Refitting a nanobody to the ribosomal protein uL14

The target is uL14, a bacterial protein of the large ribosomal subunit, and the binder is a nanobody of 118 residues. All structures here are modelled, and each effect is inferred by comparing how a structure prediction model scores the interfaces; nothing is measured. Residues are numbered sequentially along each chain, not by an antibody scheme.

Target sequence: MIQRQSYLNVADNSGAKKVQMIGIPYALRQYVSVGDVVTVTVKEATPNGAAKKGKVYRAVVVRVAKELKRSDGSYIKFDDNAVILLNQYGESLGTRILGPIAREVRNRGFTKIASLAAEVV

Starting binder sequence: QVQLVQSGGGLVQAGGSLRLSCAASVRISLIYGMGWYRQAPGKQRELVADIFRDGSTAYADSGKGRFTISRDNAKNTVYLQMNRLKPEDTAVYYCHAFLDRYSPRGAWGQGTQVTVSS

Predicted starting complex, target first:
């Protein structure tokens, strides 16, 4: 489960490797899930990437390790918790999506991000 | 359609303070999140501070400990209090509202120049 202070993997090629969630979108929920926008700080990054260590970005959650129940009765979970960093236009900061992403990301309106992913589950 | 009108800003000596304001045309208690960005000459616009619907806040390291984001729901206004300003803080500051969880672009204020002289 993902909450304030959780560490998250990065599923894009922005250069960010590890981020920490420092803001959540909703007072009534202590946890966030796929499709939610959060605020993260970059804890590990490559030296020449678009994402810079110590900088703060908005990000969308694309994978959660905790099992999700979907409206059709099916369940899904991923091997990790991951986000994609967003630029000022709400698009991916990176140019590639690494690994699968949840279809809730597309359903939340991140259609460009979904179109870059090789697998939307 | 949300409109954001910014005020505050201007020229200040290093070490000084300014308070930026961003008034919204709708009730800010219903807005998913609001924040402040800044754009220095020749640089990309960067996130400085966020405030979410629940009142929780997040800050970039560049302003941490010096900048405070807050809101007044009765006035439909979000503020950025900037203390101990440095020449590096010189930028155009933009207010942004993330209108709902399905609207990744959001709405932008018109921008407010902040200039910090050494």
């Amino acid at each position: 489960m993902i909450q304030r202070q959780s560490y998250l993997n990065v599923a894009d090629n922005s250069g960010a490797k590890k981020v920490q969630m420092i803001g959540i979108p909703y007072a009534l929920r202590q946890y966030v899930s796929v499709g939610d926008v959060v605020t993260v700080t970059v804890k590990e990054a490559t030296p020449n990437g678009a994402a810079k260590k110590g900088k703060v970005y908005r990000a969308v959650v694309v994978r959660v390790a905790k099992e999700l129940k979907r409206s059709d009765g099916s369940y899904i979970k991923f091997d990790d918790n991951a986000v994609i960093l967003l630029n000022q236009y709400g698009e991916s900061l990176g140019t590639r999506i690494l690994g699968p992403i949840a279809r809730e990301v597309r359903n939340r309106g991140f259609t460009k991000i979904a179109s870059l992913a090789a697998e939307v589950v | 359609q949300v409109q954001l009108v910014q005020s505050g800003g201007g020229l200040v000596q290093a070490g000084g303070s300014l308070r930026l304001s961003c008034a919204a045309s709708v009730r800010i208690s219903l807005i998913y999140g609001m924040g402040w960005y800044r754009q220095a000459p020749g640089k990309q616009r960067e996130l400085v501070a966020d405030i979410f619907r629940d009142g929780s806040t997040a800050y970039a390291d560049s302003g941490k400990g010096r900048f405070t984001i807050s809101r007044d729901n009765a006035k439909n206004t979000v503020y950025l209090q900037m203390n101990r300003l440095k020449p590096e803080d010189t930028a155009v500051y933009y207010c942004h509202a993330f209108l709902d969880r399905y609207s990744p672009r959001g709405a932008w204020g018109q921008g407010t120049q902040v200039t910090v002289s050494s």

In the starting model, three binder regions share the work. In CDR2, Phe52 lies against target Gly23, Ile24 and Pro25, Asp54 against Tyr26 and Ala27, and Ala58 against Ile22 and Thr39, while Ser56 hydrogen-bonds to Arg4. Asp50 forms a salt bridge with target Arg58, and framework Glu46 forms one with Lys55. In CDR3, His96 hydrogen-bonds to Arg58, Phe98 touches Val37 and Pro104 meets Phe110. This design is the first reference. Each mutant is compared with the current reference and replaces it only if it is predicted to be better.

Following the swap Ala58His in CDR2, the modelled binder–target complex shows impaired binding. Ala58 nestles against target Ile22 and Thr39. His58 keeps Ile22 and adds hydrogen bonds to Arg4 and the Ile22 backbone, but contacts elsewhere, such as Ala60 with Val56, disappear. The larger ring probably costs more in fit than its new bonds return. The reference stays.

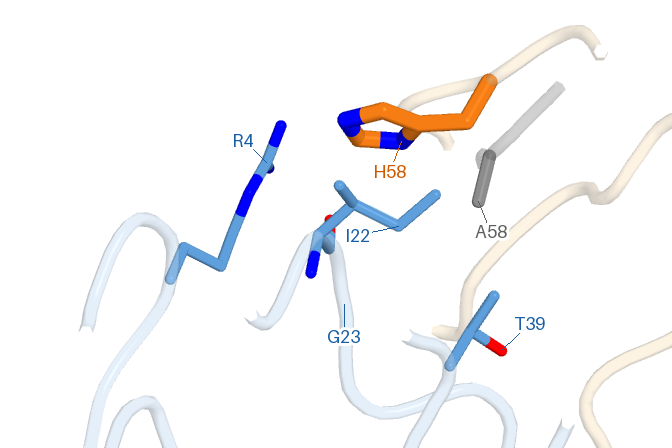
Close-up of Ala58His beside target residues Arg4, Ile22, Gly23 and Thr39, with the old side chain gray, the new one orange and the target blue. Here and below, any dashes link polar atoms that lie close in one sampled model; a bond that most other predictions lack is treated as absent in the text.

The next swap is Phe52Pro, also in CDR2, and this mutant's predicted binding falls far below the reference's. Phe52 covers target Gly23, Ile24 and Pro25 with a broad aromatic ring. Pro52 cannot be placed with confidence, so its contacts are unknown; a likely reason for the drop is the loss of that aromatic surface. The reference is unchanged.

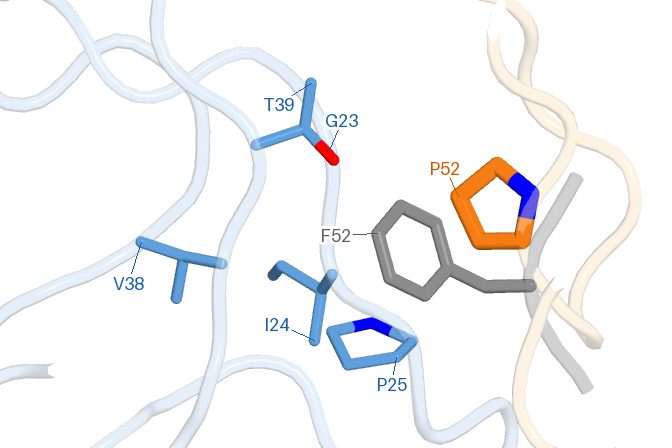
Close-up of Phe52Pro with target residues Gly23, Ile24, Pro25, Val38 and Thr39.

Ser56Asn in CDR2 and Ser103Arg in CDR3 are evaluated together for their effect on binding, and the predicted call is favorable. Ser56 hydrogen-bonds to target Arg4; Asn56 keeps that bond and adds one to the Ile24 backbone, perhaps because its side chain is longer and still polar. Position 103 has no steady contact before or after. The pair is not separated, so neither swap earns the credit alone. This mutant becomes the reference.

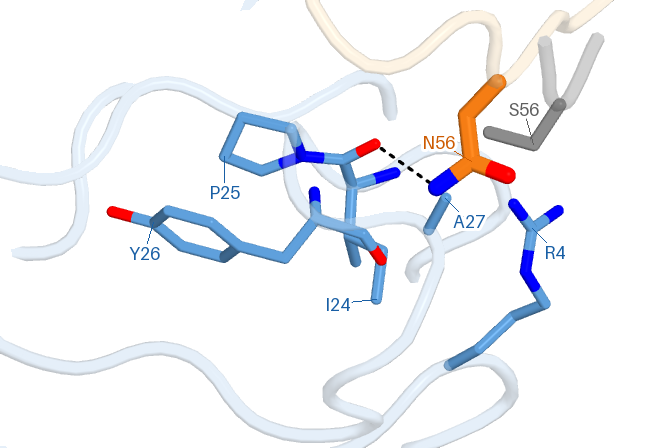
Close-up of Ser56Asn with target residues Arg4, Ile24, Pro25, Tyr26 and Ala27.

Introducing Tyr32Val in CDR1 and Phe52Gly in CDR2 lowers the binder's predicted affinity for the target by a large margin. Tyr32 rests on Pro25 and Val37 and hydrogen-bonds to the Val37 backbone; Val32 reaches only Tyr26. Phe52 covers a stretch from Gly23 to Pro25, plus Val38, whereas Gly52 merely grazes Ile24 and Pro25. Two aromatic side chains shrink at once, which plausibly strips away much of the buried surface. The reference stays.

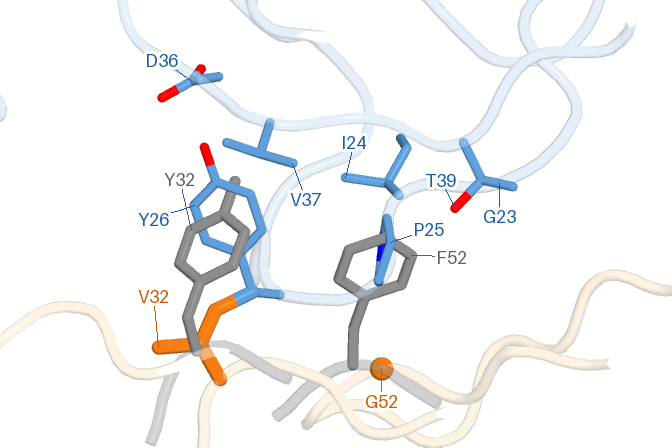
Close-up of Tyr32Val and Phe52Gly with target residues Gly23, Ile24, Pro25, Tyr26, Asp36, Val37 and Thr39.

Following Asp54Gly in CDR2, the modelled complex shows improved binding. Asp54 touches target Tyr26 and Ala27 and hydrogen-bonds to the Ala27 backbone. Gly54 gives all that up and pairs backbone to backbone with Pro25, while Asn56 loses its bond to Arg4. On contacts alone this looks like a loss, so they do not explain the gain. This mutant is the new reference.

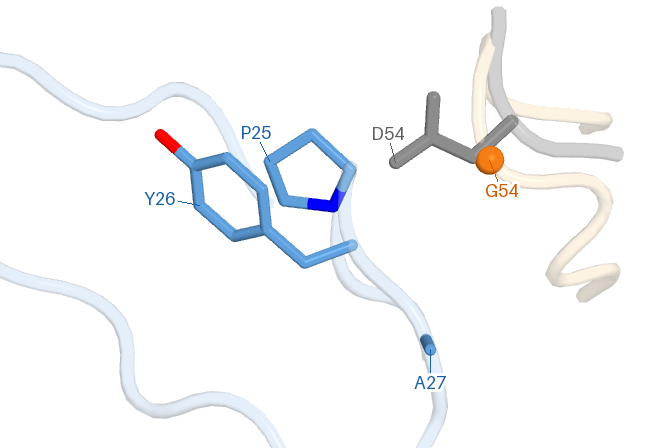
Close-up of Asp54Gly with target residues Pro25, Tyr26 and Ala27.

Next come Phe52Ile in CDR2 and Arg103Gly in CDR3, and the double mutant is predicted to bind less well than the reference. Ile52 still meets Ile24, Pro25 and Val38 and adds Val37, but it loses Gly23 and Thr39, which Phe52 covers. Gly103 only skims Arg108 and Gly109. The smaller, non-aromatic side chain at 52 may contribute, though the two effects cannot be told apart. The reference holds.

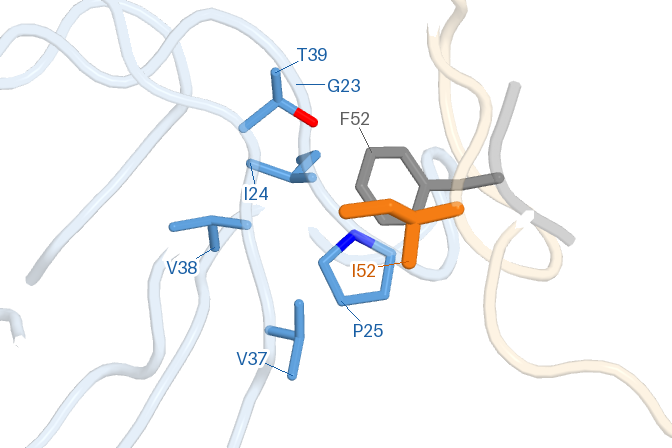
Close-up of Phe52Ile with target residues Gly23, Ile24, Pro25, Val37, Val38 and Thr39.

Gly106Thr in CDR3 is evaluated by itself, and the predicted call is unfavorable. Gly106 has no steady contact, and Thr106 only grazes target Gln88. Arg101 gains Tyr26, but Tyr37 no longer lies against Arg58, Arg45 leaves Gln88, and Gly54 loses its backbone pairing with Pro25. The new side chain seems to bring too little contact to offset these losses. The reference is kept.

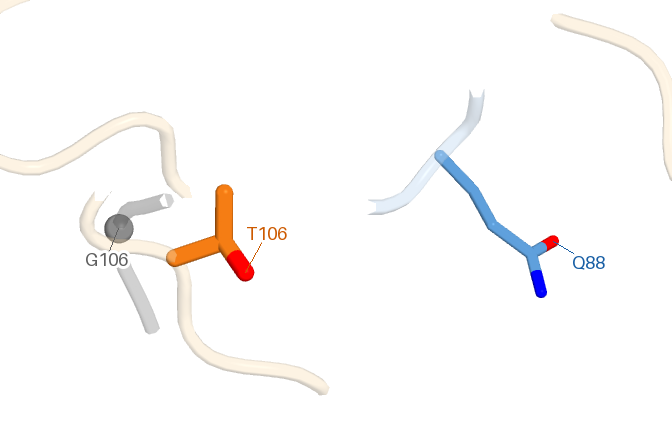
Close-up of Gly106Thr with target residue Gln88.

Introducing Arg53Ser in CDR2 and Arg105Lys in CDR3 leaves the predicted affinity for the target about the same. Residue 53 just brushes Pro25 either way. Arg105 forms a salt bridge with target Glu91 but sits near the similarly charged Lys112; Lys105 leaves both and lightly touches Gln88 and Tyr89. Losing an attraction and a repulsion together may roughly cancel. The reference does not change.

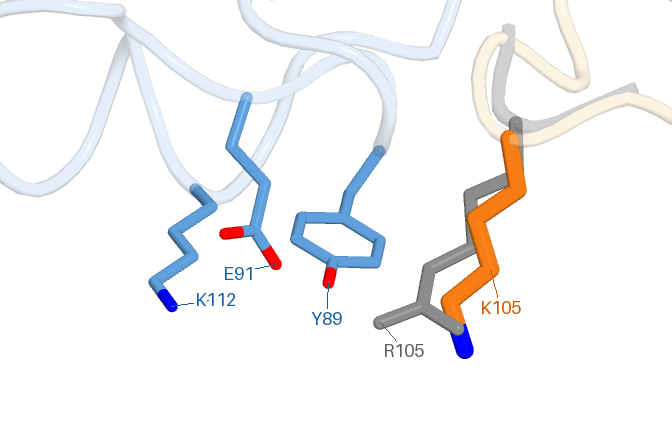
Close-up of Arg105Lys with target residues Tyr89, Glu91 and Lys112.

Following Ala58Ile in CDR2, the modelled complex shows severely impaired binding. Ile58 keeps Ala58's contacts with target Ile22 and Thr39 and even adds Gly23. Elsewhere, Leu47 loses Tyr57 and Gly54 loses its pairing with Pro25. As with His58, the inference is that a bulkier side chain is hard to fit here, even a greasy one beside Ile22. The reference stays.

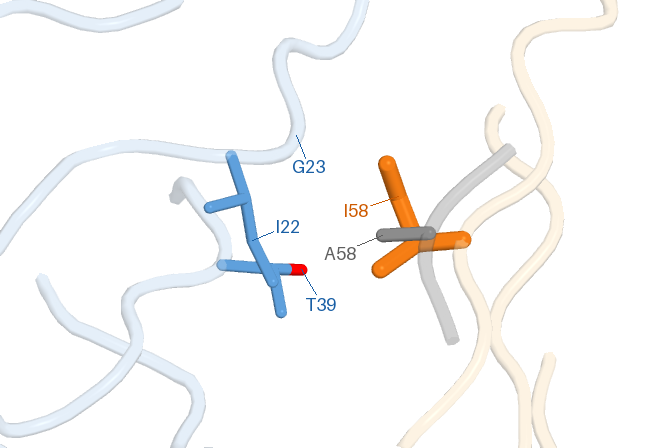
Close-up of Ala58Ile with target residues Ile22, Gly23 and Thr39.

Arg53Val in CDR2 and His96Tyr in CDR3 come together, and the mutant's predicted binding is far weaker than the reference's. Val53 brushes Pro25 much as Arg53 does. His96 hydrogen-bonds to target Arg58, while Tyr96 lies against Arg58 without that bond. Losing the polar link may hurt, but the pair is not separated. The reference remains.

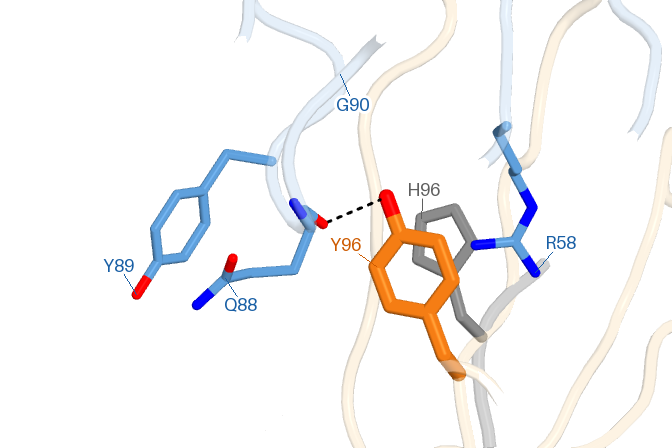
Close-up of His96Tyr with target residues Arg58, Gln88, Tyr89 and Gly90.

Phe52Tyr in CDR2 is evaluated for its effect on binding, and the predicted call is neutral. Tyr52 keeps the ring against Gly23, Ile24, Pro25 and Val38, and it hydrogen-bonds to both the side chain and the backbone of target Thr39. The aromatic surface is largely preserved, and the extra polar contacts bring no visible gain. The reference stands.

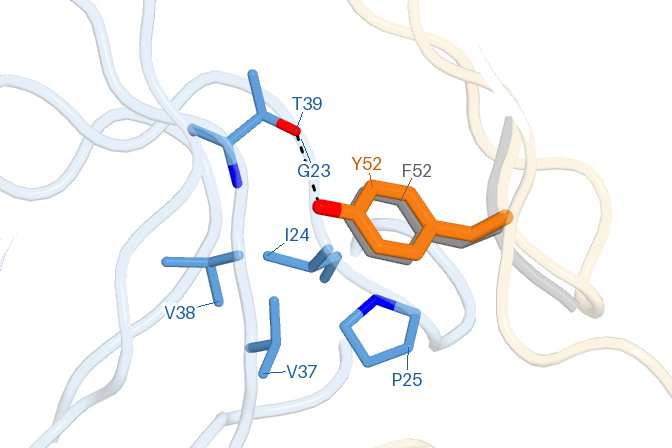
Close-up of Phe52Tyr with target residues Gly23, Ile24, Pro25, Val37, Val38 and Thr39.

Introducing Asp100Leu and Gly106Thr, both in CDR3, raises the predicted affinity for the target. Asp100 has no steady contact, while Leu100 settles against target Val37, Arg108 and Phe110. Thr106 now rests on Tyr89, and His96 gains a hydrogen bond to the Gln88 backbone. Gly106Thr alone is predicted to be worse in the previous reference, so Leu100 probably matters to the gain, its nonpolar side chain suiting Val37 and Phe110. This mutant becomes the reference.

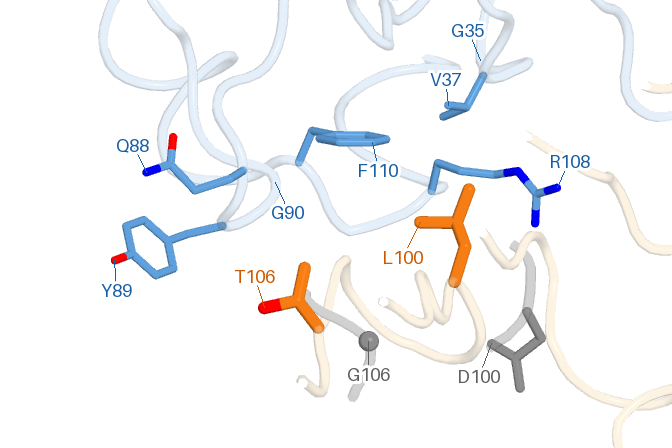
Close-up of Asp100Leu and Gly106Thr with target residues Gly35, Val37, Gln88, Tyr89, Gly90, Arg108 and Phe110.

Following Asn56Met in CDR2 and Thr106Glu in CDR3, the modelled complex shows much weaker binding. Asn56 hydrogen-bonds to target Arg4 and to the backbones of Ile24 and Tyr26; Met56 can only lie against Arg4 and Leu28. Glu106 keeps Tyr89 and adds a bond to the Gly90 backbone. Trading a polar side chain for a nonpolar one at 56 is a plausible cause, but not an isolated one. The reference stays.

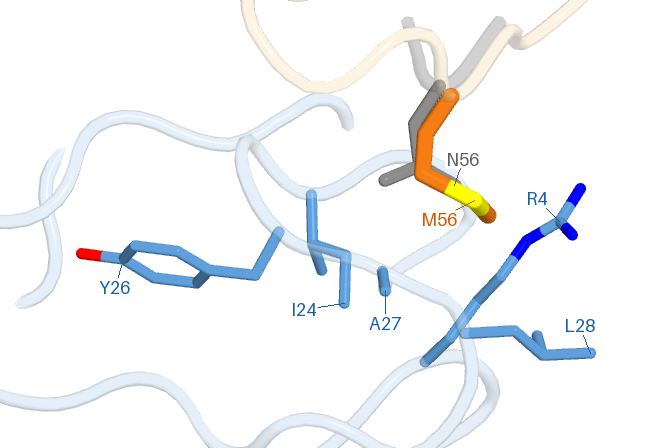
Close-up of Asn56Met with target residues Arg4, Ile24, Tyr26, Ala27 and Leu28.

Thr57Phe in CDR2 is paired with Pro104Leu in CDR3, and the mutant's predicted binding drops far below the reference's. The backbone of Thr57 hydrogen-bonds to target Arg4, a link that Phe57 loses. Pro104 touches Gly109 and Phe110, and Leu104 exchanges Gly109 for Gly90. Phe98 also leaves Leu86, and Thr106 leaves Tyr89. Added bulk at both sites may disturb the fit, with the shares unknown. The reference is unchanged.

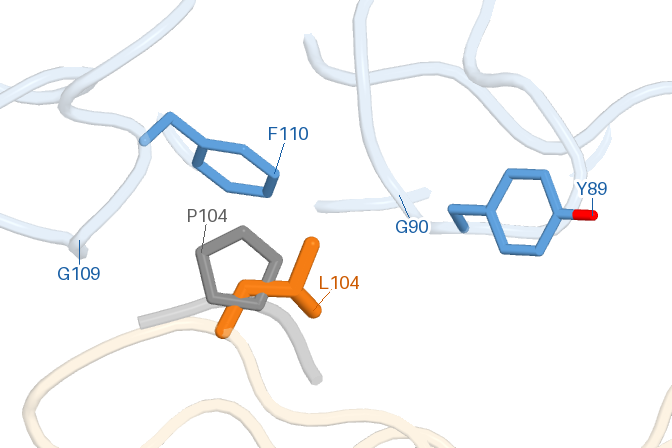
Close-up of Pro104Leu with target residues Tyr89, Gly90, Gly109 and Phe110.

Ala58Gln in CDR2 and Leu100Ser in CDR3 are evaluated together, and the predicted call is strongly unfavorable. Gln58 holds Ile22 but swaps Thr39 for Gly23. Leu100 gives up Val37, Arg108 and Phe110, since Ser100 makes no steady contact. Arg101 gains a salt bridge with target Asp36, yet this does not rescue the mutant. Lost nonpolar surface at 100 and extra size at 58 could both contribute. The reference holds.

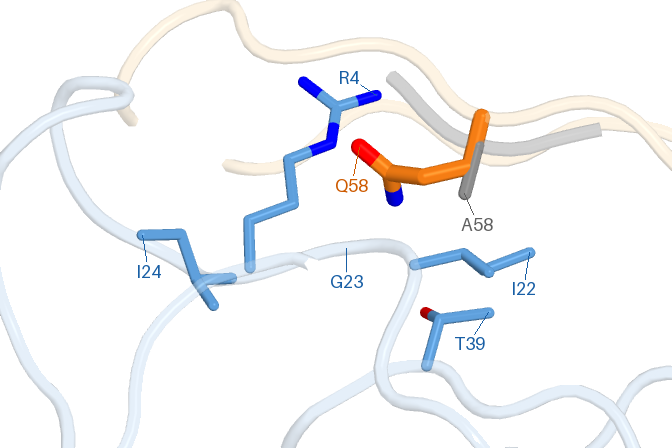
Close-up of Ala58Gln with target residues Arg4, Ile22, Gly23, Ile24 and Thr39.

Introducing Pro104Ser in CDR3 lowers the predicted affinity for the target. Pro104 lies against Gly109 and Phe110, but Ser104 has no steady contact. Phe98 moves onto Phe110 and Arg105 finds Gly90 and the Gly109 backbone, which evidently does not compensate. The smaller, polar side chain probably gives up useful nonpolar surface. The reference stays.

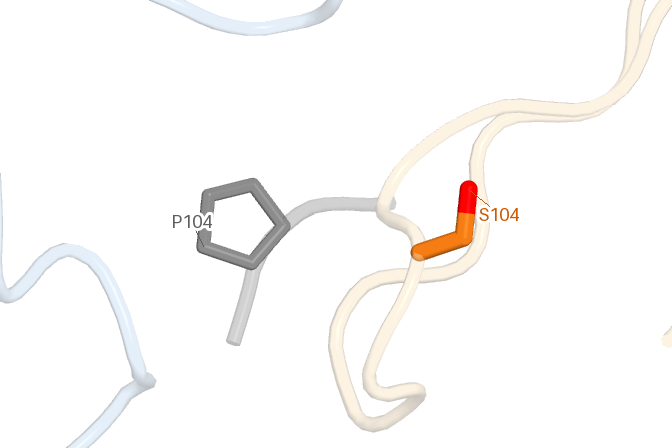
Close-up of Pro104Ser, with the old binder laid onto the new pose and no target residue near enough to be drawn.

Following Met34Arg in CDR1 and Phe52Leu in CDR2, the modelled complex shows essentially unchanged binding. Residue 34 only grazes target Arg58 in either form. Leu52 keeps Ile24, Pro25 and Val38 but drops Gly23 and Thr39, and Arg53 picks up Pro25. Leu52 is still large and nonpolar, which may be why the pair is tolerated. The reference does not move.

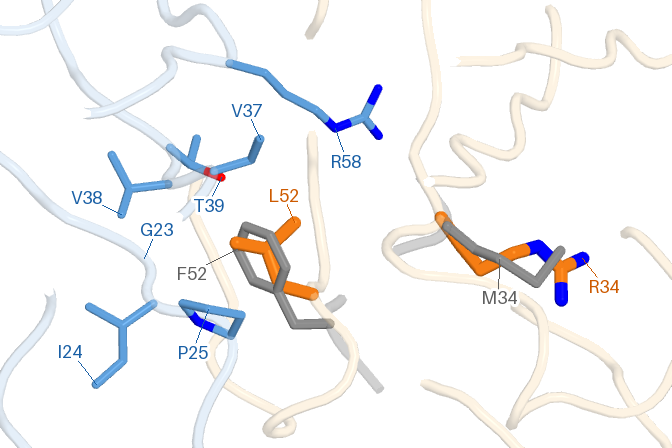
Close-up of Met34Arg and Phe52Leu with target residues Gly23, Ile24, Pro25, Val37, Val38, Thr39 and Arg58.

Gly54Asp in CDR2 restores the starting residue, alongside Phe98Leu in CDR3, and this mutant is predicted to bind less well than the reference. Asp54 regains Tyr26 and Ala27 but loses the backbone pairing with Pro25. Leu98 keeps Val37 and Arg58 and loses Leu86, perhaps because it offers less surface than the aromatic ring. Either swap could be responsible. The reference stays.

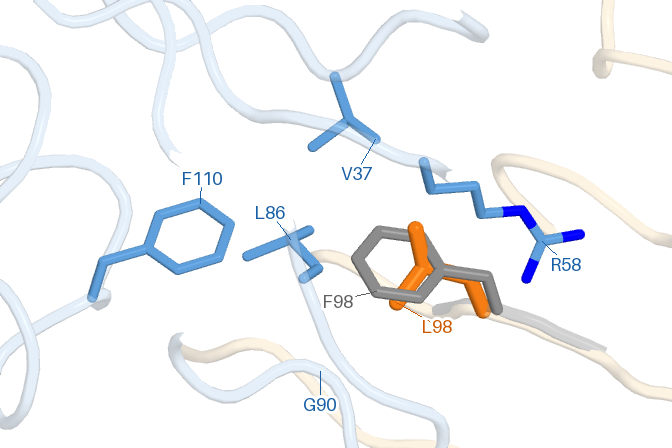
Close-up of Phe98Leu with target residues Val37, Arg58, Leu86, Gly90 and Phe110.

Phe52Gly in CDR2 is evaluated alone, and the predicted call is heavily unfavorable. Phe52 spans Gly23, Ile24, Pro25, Val38 and Thr39, and Gly52 just skims Pro25 and Tyr26. Tyr32 and Arg53 pick up new contacts nearby, but they do not make up for it. With no side chain, residue 52 can no longer cover this nonpolar patch. The reference is kept.

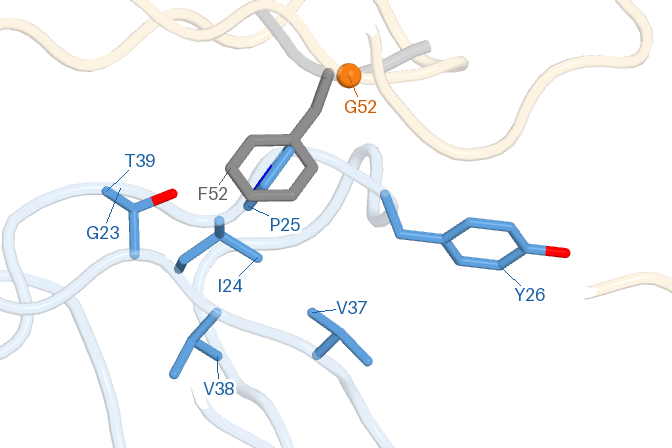
Close-up of Phe52Gly with target residues Gly23, Ile24, Pro25, Tyr26, Val37, Val38 and Thr39.

The best design overall is therefore the mutant that brought in Asp100Leu and Gly106Thr, which also carries Ser56Asn, Ser103Arg and Asp54Gly. It is predicted to bind far better than the starting design, through a confidently modelled interface.

Final binder sequence: QVQLVQSGGGLVQAGGSLRLSCAASVRISLIYGMGWYRQAPGKQRELVADIFRGGNTAYADSGKGRFTISRDNAKNTVYLQMNRLKPEDTAVYYCHAFLLRYRPRTAWGQGTQVTVSS

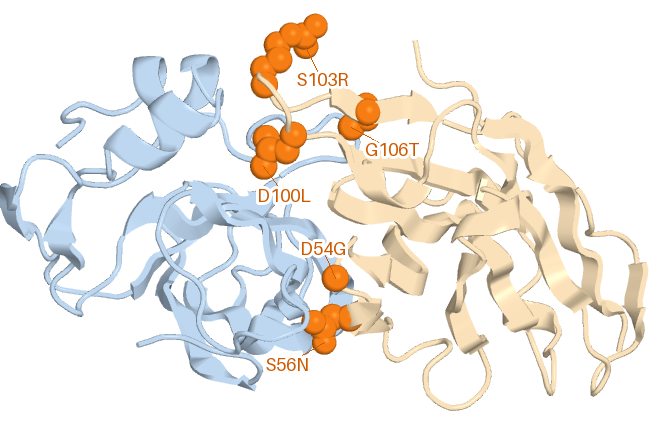
The whole final complex, with the target pale blue, the binder pale orange and the side chains that differ from the start shown as orange spheres.

For this target, the predictions favor a nonpolar core bordered by a few well-placed polar contacts. Position 52 carries the most evidence. It wants a large side chain over Gly23 to Pro25 and Val38: Phe and Tyr do equally well, Leu is tolerated alongside Met34Arg, and Gly and Pro are best avoided. Position 58 wants to stay small, as Ala is, because His and Ile both lower predicted binding and Gln does so in a pair. Position 104 favors Pro over Ser, with Leu also poor in a pair.

Other lessons are less certain because swaps came together. Gly suits position 54 better than Asp, though the contacts do not show why. Position 56 seems to want a polar side chain such as Asn, near Arg4 and the Ile24 backbone. Leu at 100 appears to suit Val37 and Phe110, and Thr at 106 helps only in its company. His96 and Phe98 look worth keeping, for Arg58 and for the nonpolar surface around Val37 and Leu86. Glu46 and Asp50, which form salt bridges with Lys55 and Arg58, are never varied, so their value is assumed rather than tested.